Designing a minibinder against an IrrE N-terminal-like domain

Let us begin with a cysteine. It sits in a strand of our target, an IrrE N-terminal-like domain-containing protein, with a glutamine on one side and an isoleucine and a tyrosine on the other. That strand and the helices beside it form the site for a minibinder of 91 residues. Every structure and outcome here comes from a model, and experiments might tell a different story.

Here is the target: MLMRSDNTYTFGMTDRNTQCIYISNRINGSFFDRVLCHELCHAFAFSYNIFMDIQTEEIVADFLATYGREVFSLADEIIRKFMKKIS

And here is the starting binder: MLRLRDGIMNWKLIISGDDPSFQIIYDIKSDSIIVQLRSKSRDIKKEALAILEGLLESGEYEASMVGRRVIFKGRLVYEYEIKARRIPLNN

Predicted starting complex, target first:
């Protein structure tokens, strides 16, 4: 964890006003990937005009950044099996 | 309809640091990269060249670099700017 700047630090930030995602160059690997996914969730919410309170949006972003690929990979596999059976 | 997918394509990803002054700007719409490095030390050229070489060796980007002396935040520094664009894959 790195938290040092006016008592709040982040490794990533999403600015809806400028449509820019900022990520610190001090992170890499899977942690960079997780931070990027977290910030992208904010950018998508802003771009699709999805309203969530701040606490809820952070929970969604954290969950998707941590588990999203696993969820979607399993969904794709299940759908592929049933679409093959239907078509 | 532009309102859903095209909105996200207008976003930029910025990776930055302060020592040395370092910024990578990725434009999602154009799939292009700008890297800017600034330092009082001439050694920043070695880091800039390593980045340029990595982009070119990947075979995925056409890239170029310019270097100059500029005044940045009231100090004379060395600046290297790399611009890269993904090589299109066409038949």
């Amino acid at each position: 964890m790195l938290m040092r700047s006016d008592n709040t630090y982040t490794f990533g930030m999403t600015d809806r006003n400028t449509q820019c995602i900022y990520i610190s160059n001090r992170i890499n690997g899977s942690f960079f990937d997780r931070v990027l996914c977290h910030e992208l969730c904010h950018a998508f919410a802003f771009s699709y005009n999805i309203f969530m309170d701040i606490q809820t949006e952070e929970i969604v972003a954290d969950f998707l950044a941590t588990y999203g690929r696993e969820v979607f990979s399993l969904a794709d596999e299940i759908i592929r099996k049933f679409m093959k059976k239907i078509s | 309809m532009l309102r859903l997918r095209d909105g996200i394509m207008n976003w930029k990803l910025i990776i930055s640091g302060d020592d040395p002054s370092f910024q990578i700007i990725y434009d999602i719409k154009s799939d292009s990269i700008i890297v800017q490095l600034r330092s009082k030390s001439r050694d920043i050229k070695k880091e800039a060249l390593a980045i340029l070489e990595g982009l070119l060796e990947s075979g995925e980007y056409e890239a170029s670099m310019v270097g100059r002396r500029v005044i940045f935040k009231g100090r004379l520094v060395y600046e290297y700017e790399i611009k890269a664009r993904r090589i299109p894959l066409n038949n």

The binder lays its first strand along the target's, with K12, I14 and S16 making backbone hydrogen bonds to target Q19, I21, I23 and N25. Between those binder residues, L13 meets target I21, I23 and L36, and I15 meets N25 and F32. Binder W11 lies near our cysteine, C20, and the loop before it reaches the target's helical residues A43, F44 and Y48. Each round makes a mutation in the running best and is compared with it.

We start with W to L at position 11, which is predicted to diminish binding greatly. The tryptophan touches target T14, D15, Q19, C20, I21, A43 and F46 and hydrogen-bonds to S47. With leucine, the model cannot place the binder reliably. Leucine is hydrophobic too, but presumably too small to bridge strand and helix, and its side chain cannot hydrogen-bond.

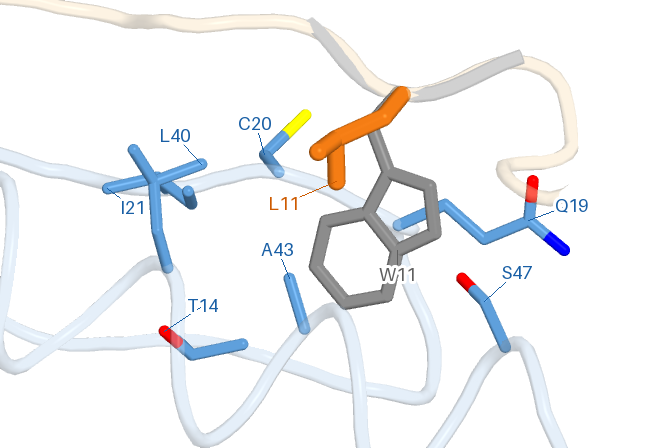
W to L at position 11 near target C20, I21, A43 and S47, with the old side chain gray, the new one orange and target residues blue. Dashes in these pictures mark polar contacts in a single prediction; the text counts only contacts that most of the models share.

Round two, K to V at position 12, is predicted to leave binding about the same. Both residues pair with target Q19 and I21 through the backbone, which a valine can do as well as a lysine. We keep the starting design.

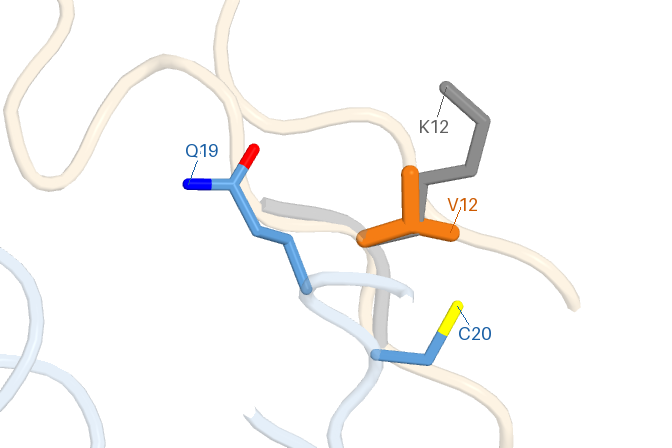
K to V at position 12, beside target Q19 and C20.

With I to V at position 14, predicted binding again hardly moves. Valine still rests against target C20 and Y22 and keeps the backbone bonds to I21 and I23. Both side chains are branched and suit a strand, and the extra carbon of isoleucine seems dispensable. The running best is unchanged.

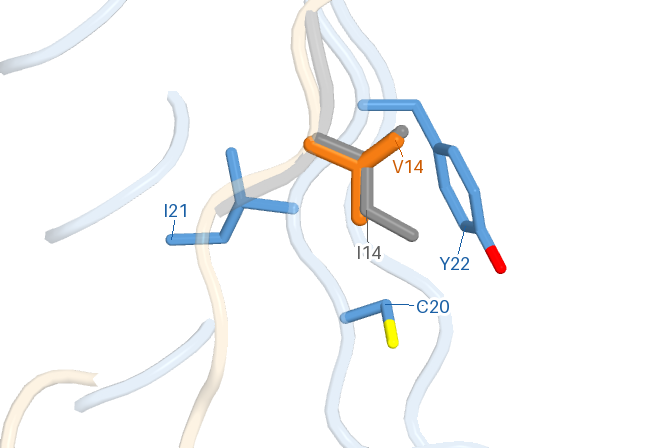
I to V at position 14, with target C20, I21 and Y22.

Next comes S to I at position 16, and this design is predicted to bind better. Serine offers only its backbone bonds to target I23 and N25. Isoleucine keeps them and adds a contact with Y22. A hydrophobic, strand-favoring side chain against an aromatic ring is a plausible source of the gain. We carry I16 forward in the running best.

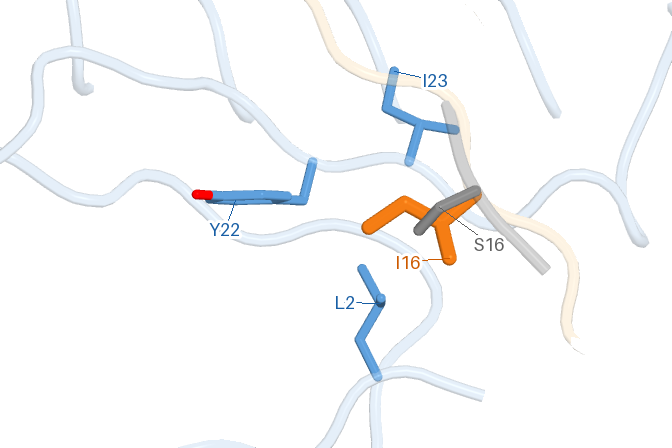
S to I at position 16, near target L2, Y22 and I23.

Round five is W to N at position 11, and the variant is predicted to bind far worse. Asparagine can donate a hydrogen bond, as tryptophan does to target S47, yet no dependable complex emerges. Taken with leucine, this suggests that the site needs the broad ring, reaching from C20 and I21 across to A43 and F46. W11 stays.

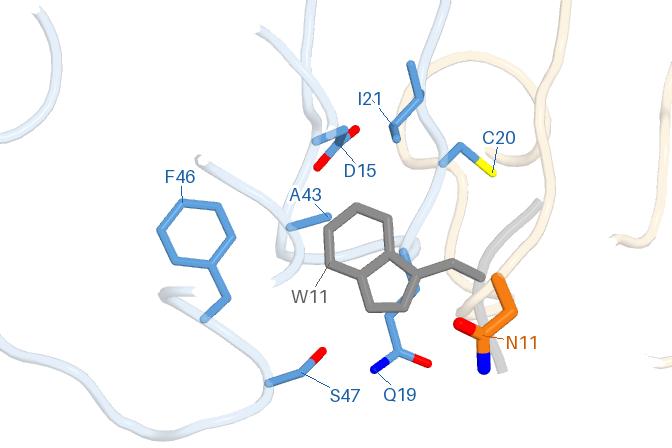
W to N at position 11, with the variant laid onto the earlier design's pose near target C20, I21, F46 and S47.

Now we return to K to V at position 12, this time alongside I16, and it is predicted to diminish binding sharply. The backbone bonds to target Q19 and I21 are still there, so the contacts do not explain the drop. We discard the mutation, but notice that a change tolerated in one background can be costly in a nearly identical one.

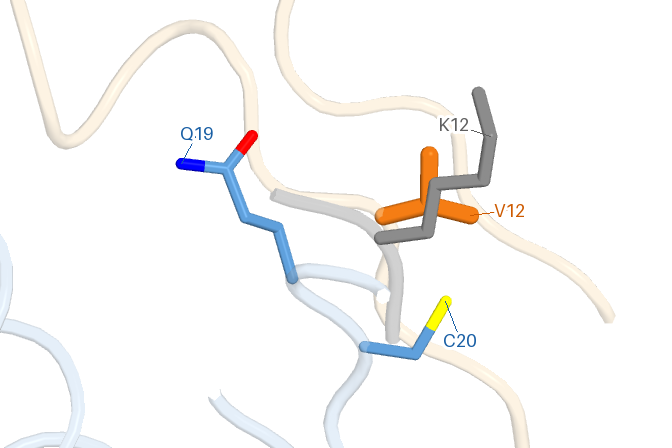
K to V at position 12 in the I16 design, beside target Q19 and C20.

Out near the start of the binder chain, L to R at position 2 makes little difference to predicted binding. Leucine only grazes target N49, and arginine finds no lasting partner. There seems to be little to lose here, and the running best stands.

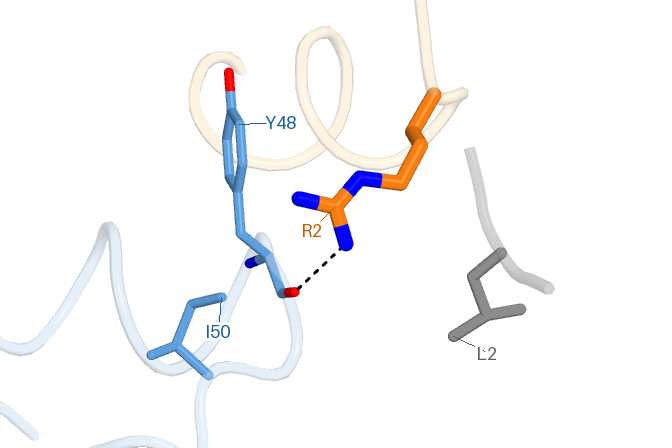
L to R at position 2, with the old binder laid onto the new pose near target Y48 and I50.

Round eight takes K to L at position 12, and the design is predicted to bind much worse. The lysine's backbone pairs with target Q19 and I21, whereas the leucine variant has no trustworthy docked structure. A longer hydrophobic side chain than valine does not stand in for lysine either, so K12 remains.

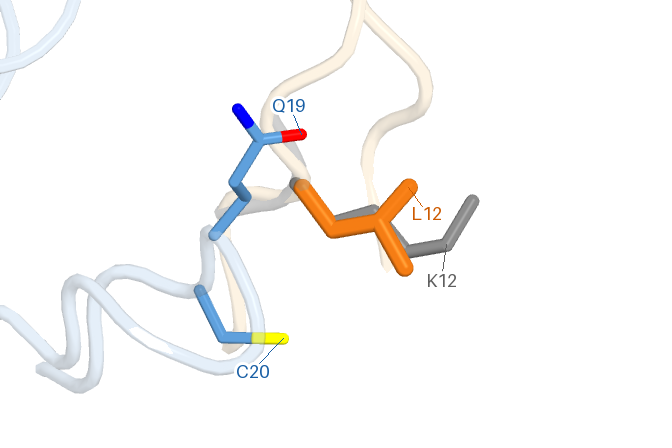
K to L at position 12, next to target Q19 and C20.

Then K to S at position 12 is predicted to diminish binding severely. The model again fails to settle on a complex, so we cannot tell what becomes of the pairing with target Q19 and I21. Perhaps lysine's length or charge helps once I16 is present, but its backbone contacts cannot show that, and valine was tolerated earlier. We retain lysine.

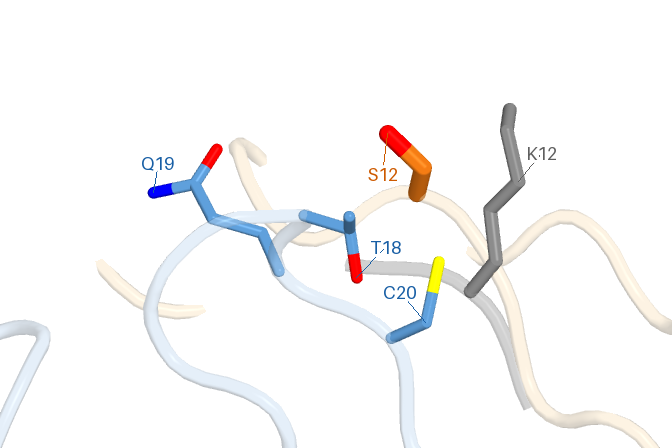
K to S at position 12, near target T18, Q19 and C20.

For L to F at position 2, the prediction is essentially unchanged binding. The faint contact with target N49 goes, and the ring gains nothing persistent. Since neither a charge nor an aromatic group matters much here, this position probably lies outside the working interface. Leucine stays.

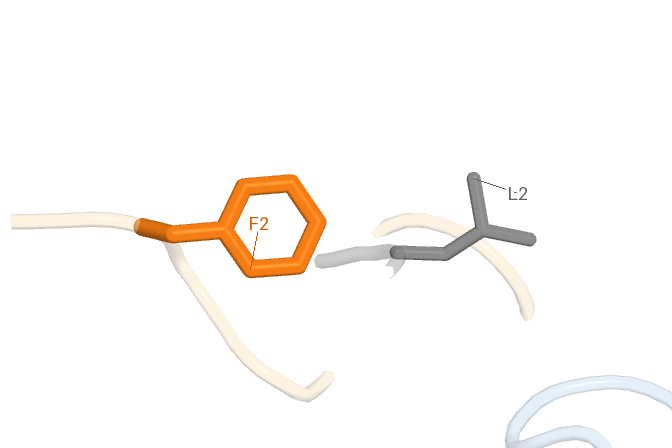
L to F at position 2, with the old binder laid onto the new pose and no target residue close enough to draw.

In round eleven, I to N at position 8 is predicted to make the design bind far worse. Isoleucine in this loop lies against target A43 and F44. Asparagine gives up both and makes a backbone hydrogen bond to S47. Elsewhere in the binder, M9 picks up F44, while I16 loses Y22. The new interactions apparently cannot repay the lost hydrophobic packing, and we keep I8.

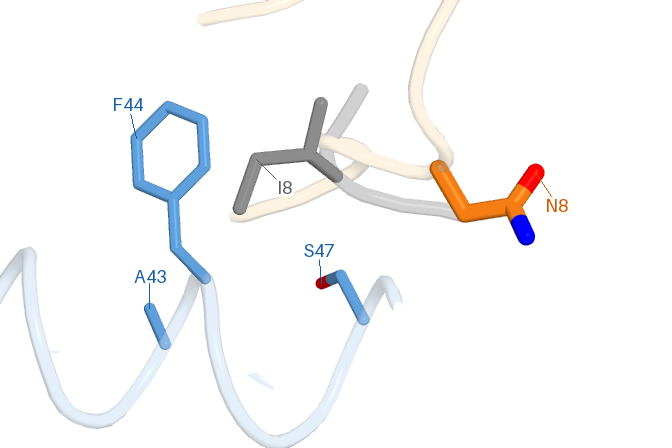
I to N at position 8, with target A43, F44 and S47.

One residue along, M to F at position 9 is predicted to boost binding. Methionine has no consistent contact in the running best, but phenylalanine settles onto target A43 and F44. The loop's other contacts rearrange: binder I8 leaves those residues for Y48, and binder L4 lets go of Y48. A flat ring probably covers this hydrophobic stretch of helix well, although the shifted neighbors may contribute. F9 joins I16 in the running best.

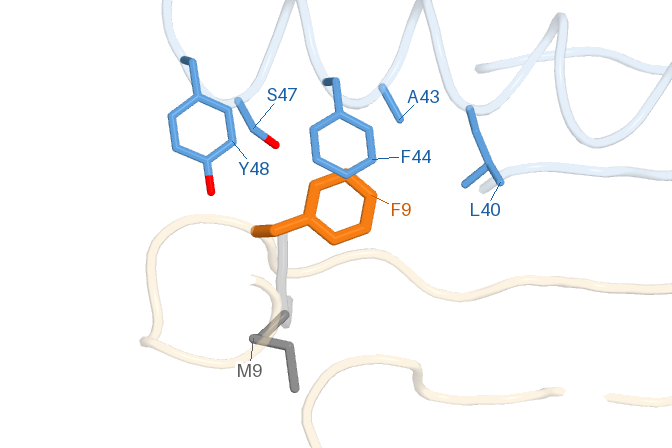
M to F at position 9, among target L40, A43, F44, S47 and Y48.

Round thirteen, I to A at position 8, gives a design predicted to bind worse. Isoleucine now touches target S47 and Y48, and alanine holds only Y48. Binder I16 also loses Y22, as it did with asparagine at position 8. Both results suggest that a sizable hydrophobic residue here helps seat the binder, so I8 is retained.

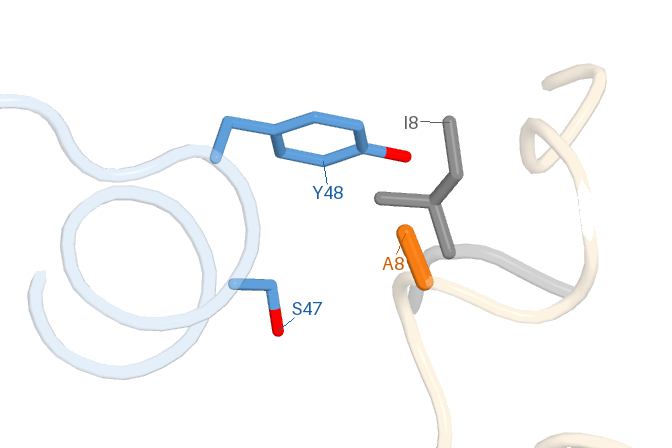
I to A at position 8, beside target S47 and Y48.

Just beyond the binder's strand, G to V at position 17 is predicted to diminish binding drastically. Glycine merely brushes target N25, yet valine leaves the model without a credible complex. So light a contact does not account for that. The loop may need a backbone shape that glycine allows, or may lack room for a branched side chain. We keep G17.

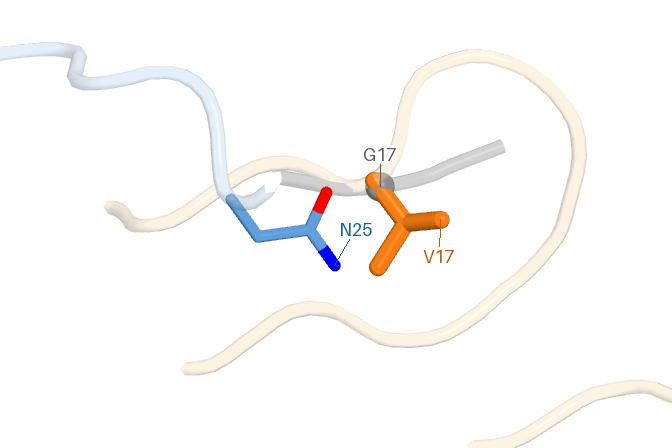
G to V at position 17, near target N25.

We revisit I to V at position 14, now with F9 and I16 present, and predicted binding is once more about level. The packing against target C20 and Y22 survives, as do the backbone bonds to I21 and I23. This tolerance holds in both backgrounds, and the running best keeps isoleucine.

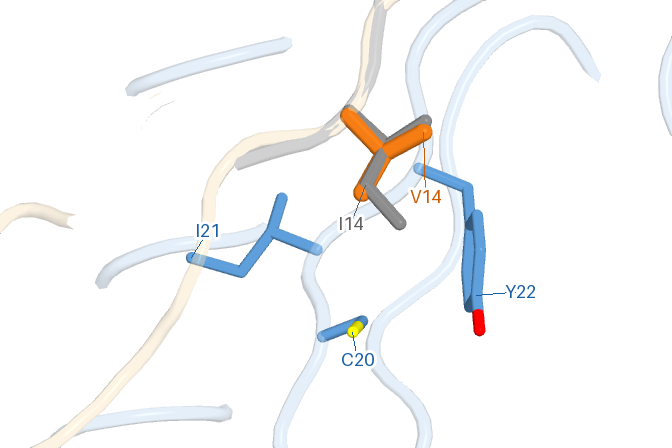
I to V at position 14 in the design with F9 and I16, beside target C20, I21 and Y22.

In round sixteen, F to A at position 9 is predicted to diminish binding. The ring's contacts with target A43 and F44 vanish, and alanine makes no stable ones of its own. Binder I8 moves from Y48 back to F44, and binder G7 forms a backbone hydrogen bond to S47, but these do not appear to compensate. That supports a role for the ring itself, and F9 stays.

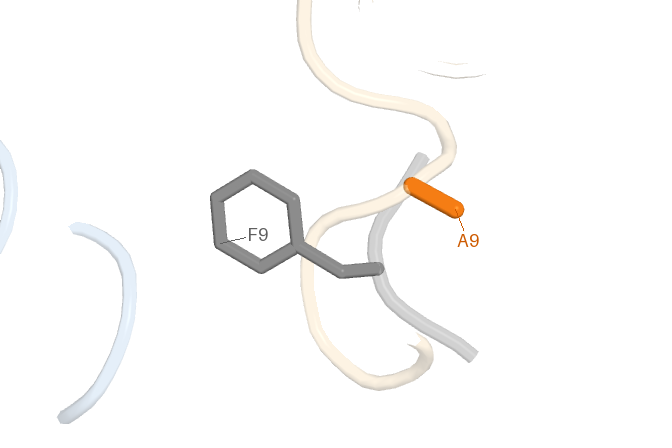
F to A at position 9, with the old binder laid onto the new pose and no target residue near enough to draw.

With F to E at position 22, the design is predicted to bind better. The phenylalanine, in a binder loop, leans on target N25, while glutamate has no regular target contact, so direct contacts do not explain the gain. A charged residue may be more comfortable at this polar edge, or may complement the nearby target R26 from a distance. E22 enters the running best.

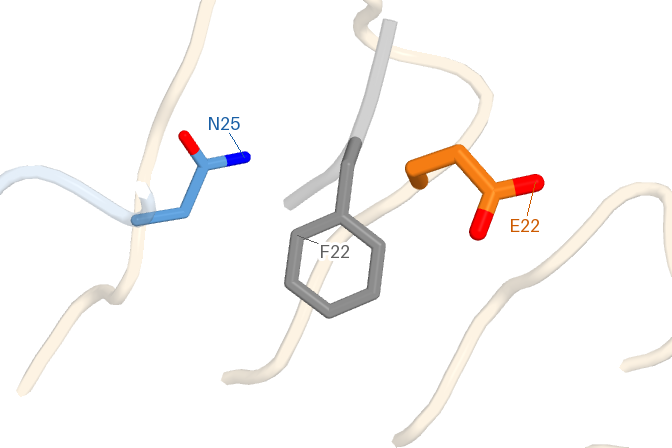
F to E at position 22, near target N25.

That brings us to the best design overall, which combines M to F at position 9, S to I at position 16 and F to E at position 22. It is predicted to bind far better than the start, and the model is confident of its interface.

Here is its sequence: MLRLRDGIFNWKLIIIGDDPSEQIIYDIKSDSIIVQLRSKSRDIKKEALAILEGLLESGEYEASMVGRRVIFKGRLVYEYEIKARRIPLNN

In this complex, binder L4 touches target F44, R5 lies against Y48, N10 makes a backbone hydrogen bond to Q19, and D18 forms a salt bridge with R26. None of those binder residues was mutated, so their individual worth is untested.

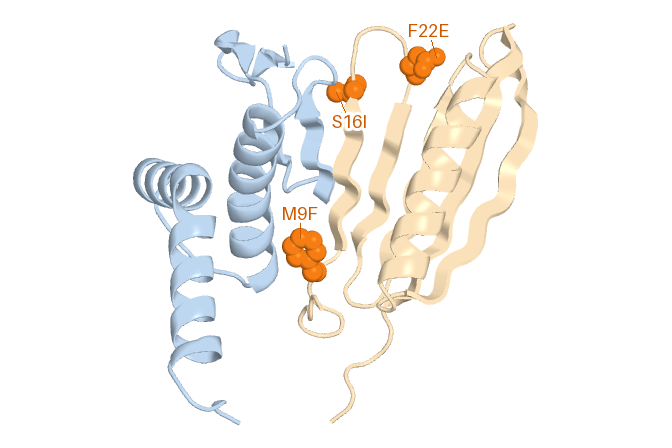
The whole final complex, with the target pale blue, the binder pale orange and the side chains that differ from the start as orange spheres.

So what does this target want? The predictions favor a binder strand paired with the target's backbone from Q19 to N25, with tryptophan at position 11 bridging to the helix at A43, F46 and S47. Along that strand they favor branched hydrophobic residues: isoleucine or valine at 14 against target C20 and Y22, and isoleucine at 16 against Y22. Binder L13 and I15 stay in the interface, though neither was varied. Over the helix, they favor phenylalanine at 9 on target A43 and F44, with isoleucine at 8 on S47 and Y48.

They also favor lysine at 12, glycine at 17 and glutamate at 22, for reasons the contacts leave open, while position 2 seems indifferent. What they advise against is shrinking the side chains at 8, 9 or 11, making position 8 polar, putting valine at 17, or replacing the lysine at 12 once isoleucine occupies 16.